# Redesigning a minibinder against an Oscillospiraceae phosphoesterase

The target is a phosphoesterase from Oscillospiraceae, or possibly one domain of it. Its site consists mainly of β-strands, with a few adjoining loop residues. The starting binder, 73 residues long, met this surface with its second helix and a short strand near its C-terminus.

Target sequence: MQIIVLSDNHGRSSVVERIVDAHPGCDTYLHLGDSQGGMAHIQELYPNKTFYCVRGNCDGSCDYPDELELTFQGHHLLAVHGHQQGVKYSLSALLAEGRRRGADICLFGHTHQPCQQYQDGIYLLNPGSCARPAQGRPTYGVLDIRRDQGVLFSLAEV

Starting binder: MSEVSPEARAELEAVRKALRKAKTFEERIDAMFSLLGVLRKYGLAHNPEIIESFRREFVELSGVPSINLVPPQ

Modelled complex:
Amino acid sequence: MQIIVLSDNHGRSSVVERIVDAHPGCDTYLHLGDSQGGMAHIQELYPNKTFYCVRGNCDGSCDYPDELELTFQGHHLLAVHGHQQGVKYSLSALLAEGRRRGADICLFGHTHQPCQQYQDGIYLLNPGSCARPAQGRPTYGVLDIRRDQGVLFSLAEV
Amino acid sequence: MSEVSPEARAELEAVRKALRKAKTFEERIDAMFSLLGVLRKYGLAHNPEIIESFRREFVELSGVPSINLVPPQ
């Protein structure tokens, strides 16, 4: 199972469209927040695809949850934007929450920097910003999950 | 350097050959999952040199910035 993980497009919905168009065989997309609108329109453009969205600190009043717990192919994912867990300062609060929830993968955004860490049986993964990277080029993540075979997380450039 | 049995070396070499012959990103992903299976089968999931060697070759062949391998728990 493949999941496209993107974050922090800050209202640049055309970047999201470009990413979805680059993966016609992928049906599942996870947005880690700071979409600042436009995801409803994206869902209308791609009615056969599933979009999971969390709320970021720059998202105003919206219907997105602050966190999502998802299970794919036997792997338990905790998805947050990361602003409430203080991820700009340390990953310790996010790791503690992932441990408390029995997650094996914690996904976060907010920092606009890619991150790939493994600690205490938990993967801490950030796709970077697809529109406003803190440094370097805009990125997103490709998550490949297979039951009883593990997980691969690749970065891609927009 | 940990000792790797002849059987494990043969299977790892088969995976490396598959990775090098792959023509698509999906075929390279398939090869990396095969790696995880071989590592699990022979108790090599804690061997950072094997993992880093395959990770580096995947990055070179695919042109992606990075890949992280997550063995099954």

All structures and effects on binding were computed, not measured. Each variant was built on the best design so far, called the reference, and compared with it.

## V70R

Predicted binding to the target improved under V70R. In the binder's strand, V70 had rested against target Y123 and V151 and formed a backbone hydrogen bond with V151. Arginine instead lay against target Y118, while its backbone bonded to Y123. Its long side chain probably helped by reaching an aromatic ring that valine could not. This variant became the reference.

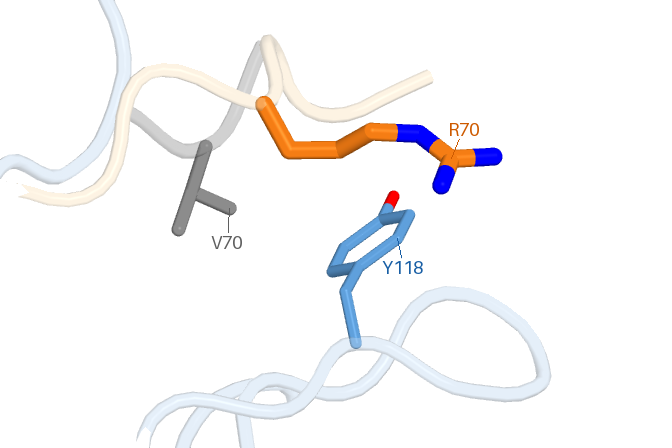
V70R near target Y118, with the old binder laid onto the new pose; in close-ups the old side chain is gray, the new one orange and target residues blue. Each close-up shows one of several predicted models, with close polar atoms joined by dashes; a bond that most other predictions lack is treated as absent in the text.

## F25I and M32Y

The predicted affinity with F25I and M32Y fell far below the reference. In the binder's second helix, F25 had leaned on target V142, and M32 had grazed target L152. The variant could not be placed reliably on the target, so its contacts were unknown and neither change could be singled out.

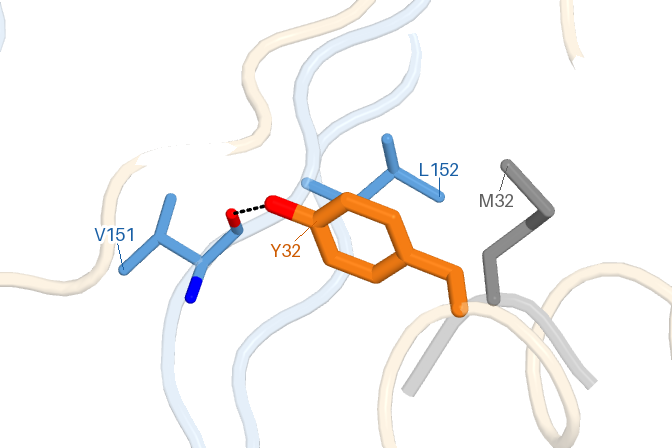
M32Y with target V151 and L152.

## R40A and S66Q

R40A with S66Q appeared to impair modelled binding severely. Helix residue R40 had brushed target D148, whereas alanine made no lasting contact. In the strand, S66 had hydrogen-bonded to target Q116. Glutamine kept the backbone bond to target L155 but only pressed against Q116 and L155. The lost side-chain bond, the lost positive charge near D148, or both may have been responsible.

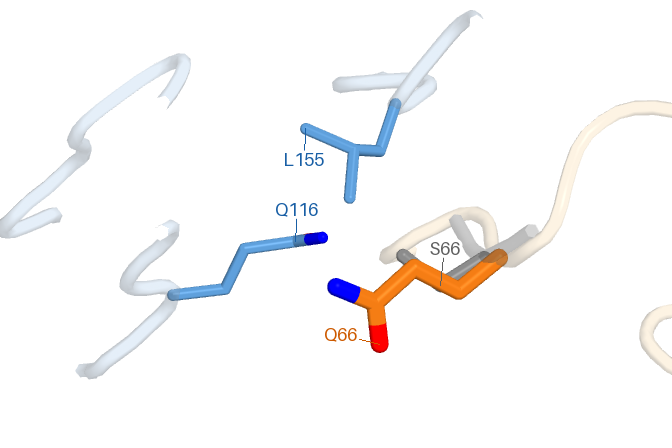
S66Q with target Q116 and L155.

## D30V and L36Y

Introduced into the binder's second helix, D30V and L36Y gave a badly compromised predicted affinity. D30 had formed a salt bridge with target R146, which uncharged valine hardly reached. Y36 kept leucine's contact with target L152, added G150 and hydrogen-bonded to the backbone of V151. These gains may not have repaid the broken salt bridge, or the larger ring may have carried its own cost.

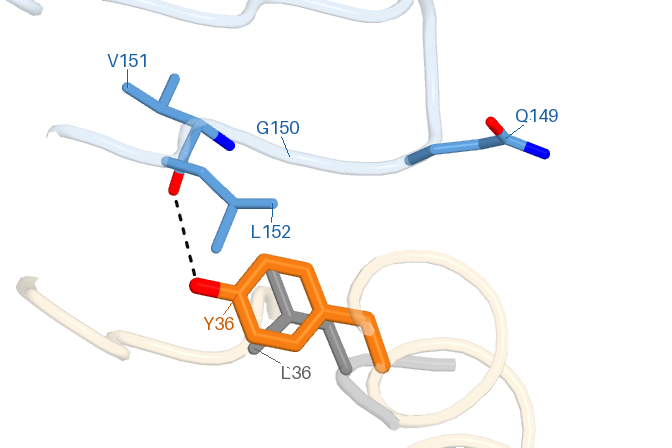
L36Y with target Q149, G150, V151 and L152.

## I29L

Applied to the reference, I29L strongly disfavored predicted binding. I29, in the second helix, had sat against target D144 and L152, and with leucine no trustworthy complex emerged. The two side chains are equally large and similarly hydrophobic but branch at different carbons, so shape seemed to matter here.

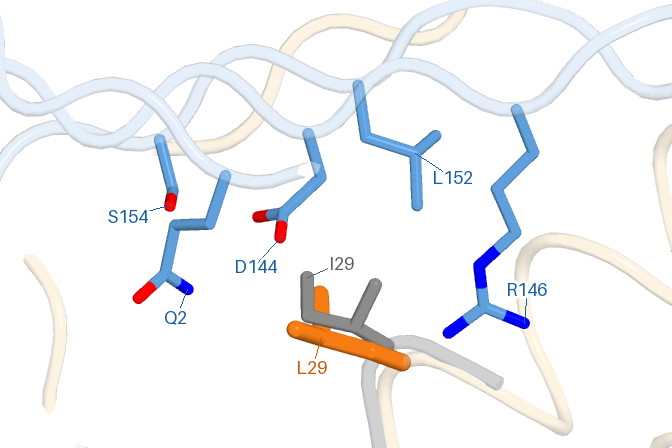
I29L with target Q2, D144, R146, L152 and S154.

## I67E and P71G

With I67E and P71G, the binder was expected to bind far less tightly. Strand residue I67 had covered target L152 and S154, while P71, in the following loop, had only skimmed target Y123. The variant's placement was uncertain. A charge beside hydrophobic L152 is a plausible cause, although glycine could also have loosened the tail.

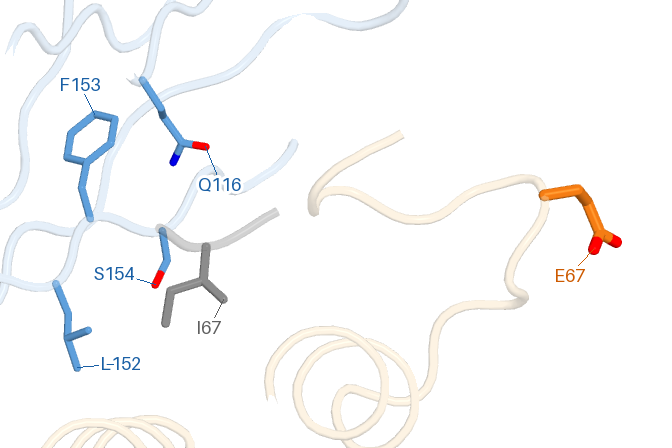
I67E with target Q116, L152, F153 and S154, the variant laid onto the earlier design's pose.

## R70L

Computed binding was impaired under R70L. Leucine gave up arginine's contact with target Y118 and the backbone bond to Y123, keeping only a faint touch on Y123. Hydrophobicity alone seemed a poor substitute for arginine's reach and polar tip.

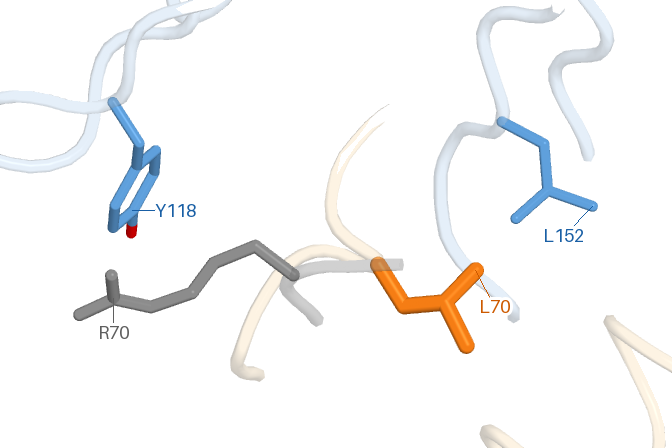
R70L with target Y118 and L152.

## S66T and I67F

For S66T with I67F, predicted affinity declined steeply from the reference. T66 lost serine's hydrogen bond to target Q116 and its backbone pairing with L155. F67 no longer covered target L152 and S154, and only glanced off Q116 and F153. Two bulkier neighbors may have kept the binder's strand from seating, though their effects could not be separated.

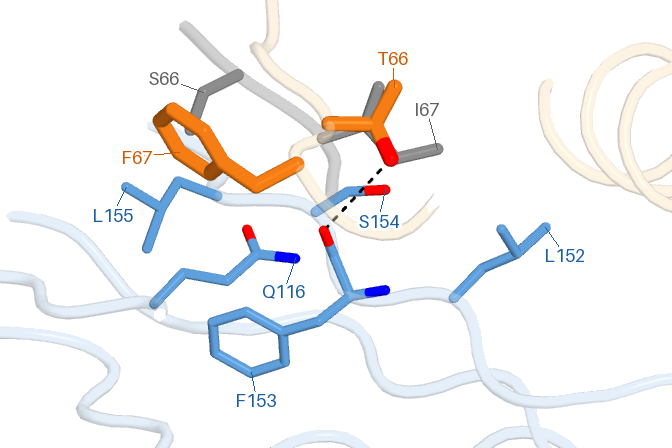
I67F and S66T with target Q116, L152, F153, S154 and L155.

## M1N and N68S

M1N with N68S appeared to improve modelled binding. Position 1 stayed clear of the target either way. Strand residue N68 had touched target Q116 and paired with the backbone of F153. Serine kept both and added hydrogen bonds to Q116 and Y123, and the backbones of binder S68 and L69 also bonded to Y123. The shorter side chain probably let the strand settle closer, making N68S the likelier contributor. Both changes were carried forward.

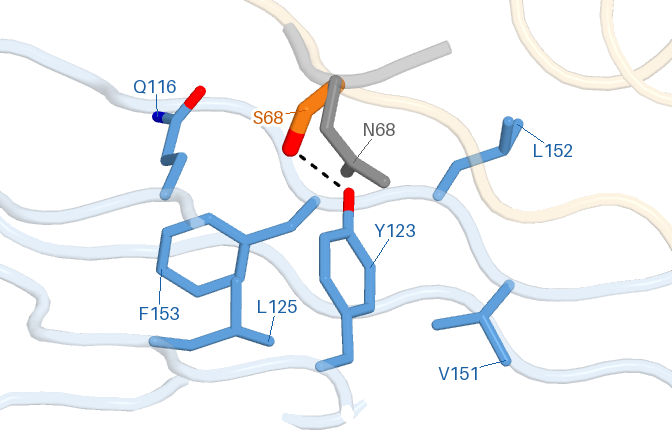
N68S with target Q116, Y123, L125, V151, L152 and F153.

## K21E and R70V

Together, K21E and R70V lowered the predicted affinity. Position 21, in the first helix, lay away from the target. Valine retained target Y123 and the backbone bond to V151 but lost Y118. Binder S68 also lost its bonds to Y123, and P65 slipped off target A156. New contacts from binder P71 to target Y123 and from Q73 to D104 apparently did not compensate.

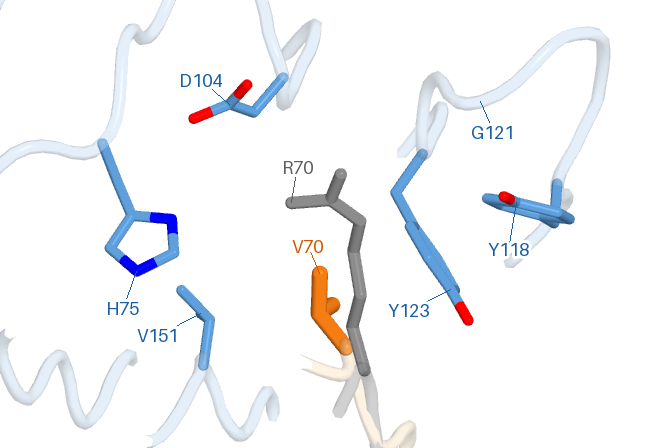
R70V with target H75, D104, Y118, G121, Y123 and V151.

## S66Y and R70L

Applied to the reference, S66Y and R70L heavily disfavored computed binding. Y66 reached target P114 and L155 but lacked the hydrogen bond to Q116. L70 nestled among target Q116, Y123, L125 and V151, yet missed Y118. Binder Q73 gained a bond to the backbone of target G121, while S68 lost its hold on Y123. The added nonpolar contact seemed worth less than the polar network it displaced.

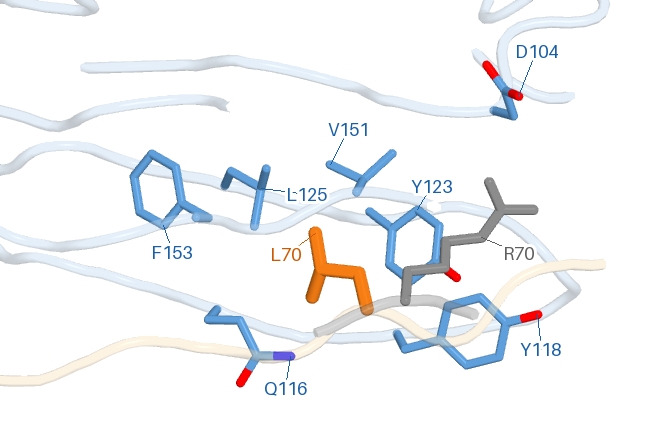
R70L with target D104, Q116, Y118, Y123, L125, V151 and F153.

## E26N and A45Q

With E26N and A45Q, the binder was expected to bind more tightly. In the second helix, E26 had scarcely met target Q2, whereas asparagine hydrogen-bonded to it. The change also removed a negative charge near target D144. Loop position 45 had no stable target contact before or after, so E26N was the more probable cause. This variant became the reference.

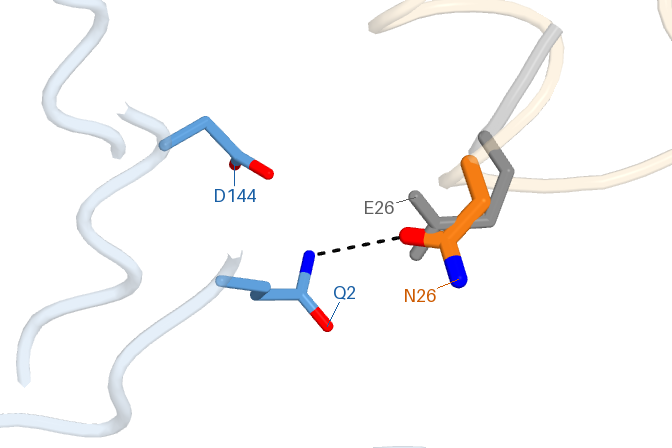
E26N with target Q2 and D144.

## F33H and S68F

Predicted binding weakened under F33H and S68F. Helix residue F33 had spanned target D144, R146, Q149, G150 and L152. Histidine lost G150 but hydrogen-bonded to D144, R146 and Q149. F68 spread across target Q116, Q117, Y118, Y123 and L125, at the price of serine's bonds to Q116 and Y123. One site thus became more polar and the other less, and either exchange could have caused the decline.

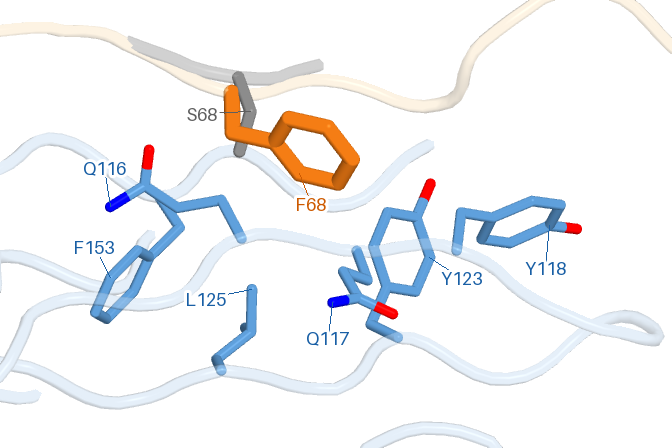
S68F with target Q116, Q117, Y118, Y123, L125 and F153.

## D30W and S68K

The computed affinity with D30W and S68K dropped sharply from the reference, and no dependable binding geometry was found. Tryptophan could not reproduce D30's salt bridge with target R146. Lysine put a long, charged chain where serine had bonded to target Q116 and Y123. Either might have disrupted the interface.

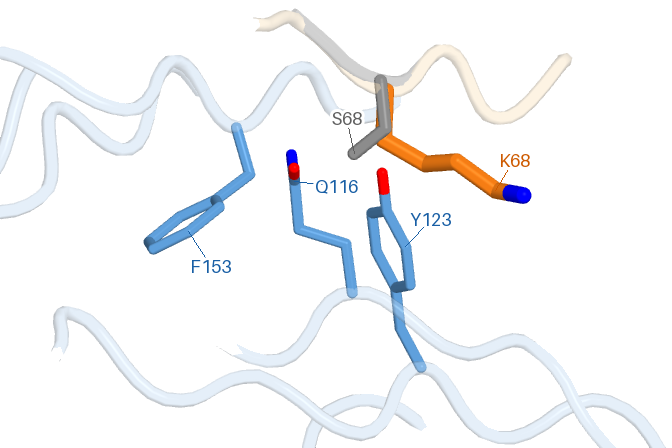
S68K with target Q116, Y123 and F153.

## I67M and L69I

I67M with L69I appeared to leave modelled binding about the same. M67 still covered target L152 and S154, and I69 still touched L152. These strand positions seemed to tolerate similarly sized hydrophobic side chains. The reference was kept.

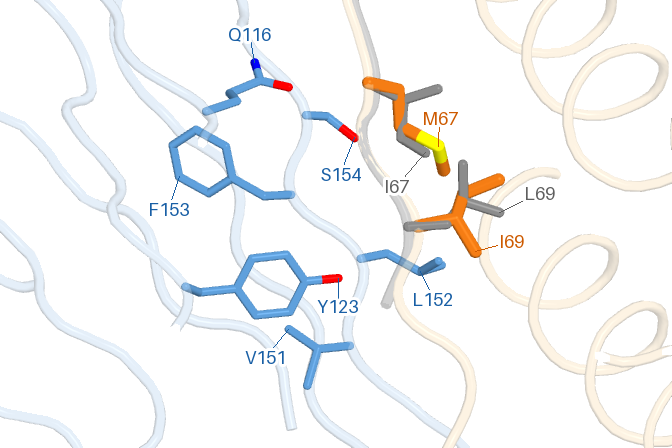
I67M and L69I with target Q116, Y123, V151, L152, F153 and S154.

## M32Y

Introduced alone, M32Y greatly reduced the predicted affinity. Tyrosine contacted target L152 as methionine had, but binder S68 lost its bonds to target Y123, and P65 lost A156. The rigid ring may have shifted the binder's strand, showing how a change can keep its own contact and still disturb others.

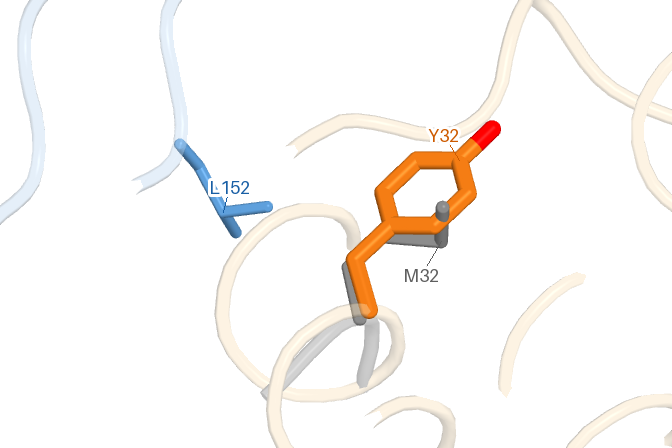
M32Y with target L152.

## F33M and P71R

Applied to the reference, F33M and P71R strongly disfavored modelled binding. M33 kept all of phenylalanine's partners and added a backbone bond to target Q149. Position 71 traded a light touch on target G150 for one on Y118. Binder L36 gained target Q149 and G150, while P72 lost D148. These contacts did not explain so large a drop.

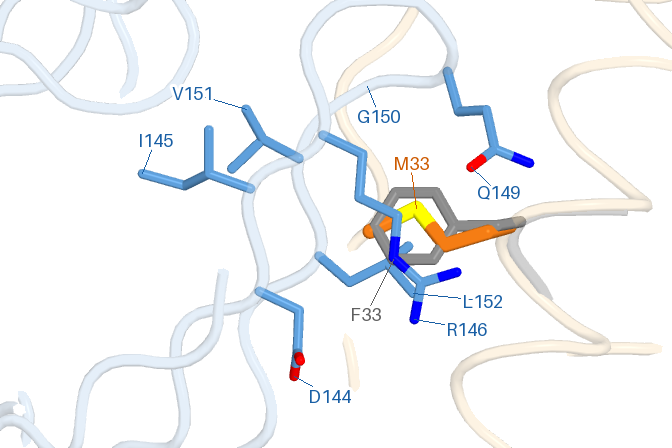
F33M with target D144, I145, R146, Q149, G150, V151 and L152.

## N26D and P72K

With N26D and P72K, the binder was expected to bind less tightly. D26 kept the hydrogen bond to target Q2. In the tail, P72 had rested on target D148 and Q149, and lysine formed a salt bridge with D148 and a backbone bond with Q149. The returning negative charge near target D144, or the loss of proline's rigidity, may have outweighed these gains.

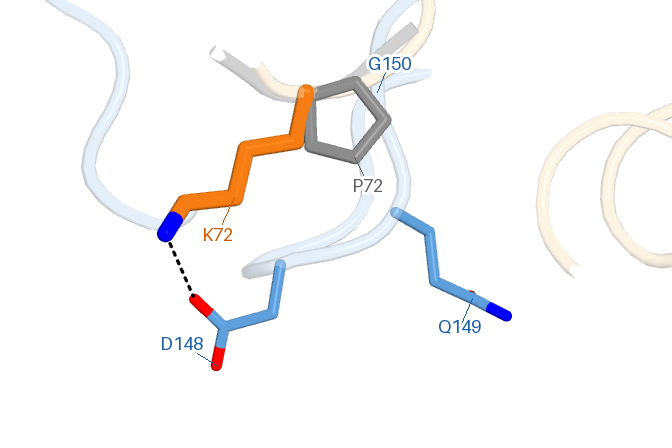
P72K with target D148, Q149 and G150.

## The final design

The best design was the variant that added E26N and A45Q to V70R, M1N and N68S. Its predicted binding was far better than that of the starting binder. In its confidently modelled interface, R70 also formed a salt bridge with target D104 and a hydrogen bond to Y118.

Final binder: NSEVSPEARAELEAVRKALRKAKTFNERIDAMFSLLGVLRKYGLQHNPEIIESFRREFVELSGVPSISLRPPQ

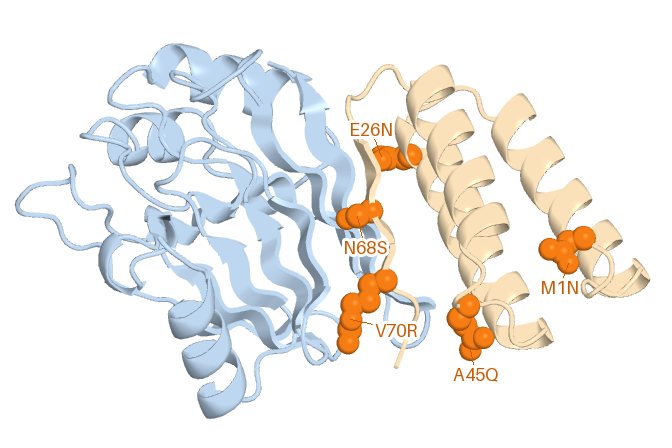
The final complex, with the target pale blue, the binder pale orange and side chains that differ from the start as orange spheres.

## What this target wants from a binder

The predictions favored a binder strand paired with the backbone of target V151, F153 and L155. Along it, they favored small, polar serines at binder positions 66 and 68, bonding to target Q116 and, from 68, to Y123. Arginine suited position 70, where it reached target Y118 and D104. Positions 67 and 69 accepted medium-sized hydrophobic residues over target L152.

In the helix, the favored design gathered I29, M32 and F33 around the same L152 and set F25 against target V142. At the rim, binder D30 paired with target R146, and neutral N26 bonded to Q2.

The predictions argued most directly against leucine at 29 or 70 and tyrosine at 32. Evidence from paired changes also discouraged larger side chains at 66 and 68, glutamate or phenylalanine at 67, and replacing D30, F33 or the prolines at 71 and 72. New contacts often accompanied weaker predicted binding, so each needed weighing against what was lost elsewhere.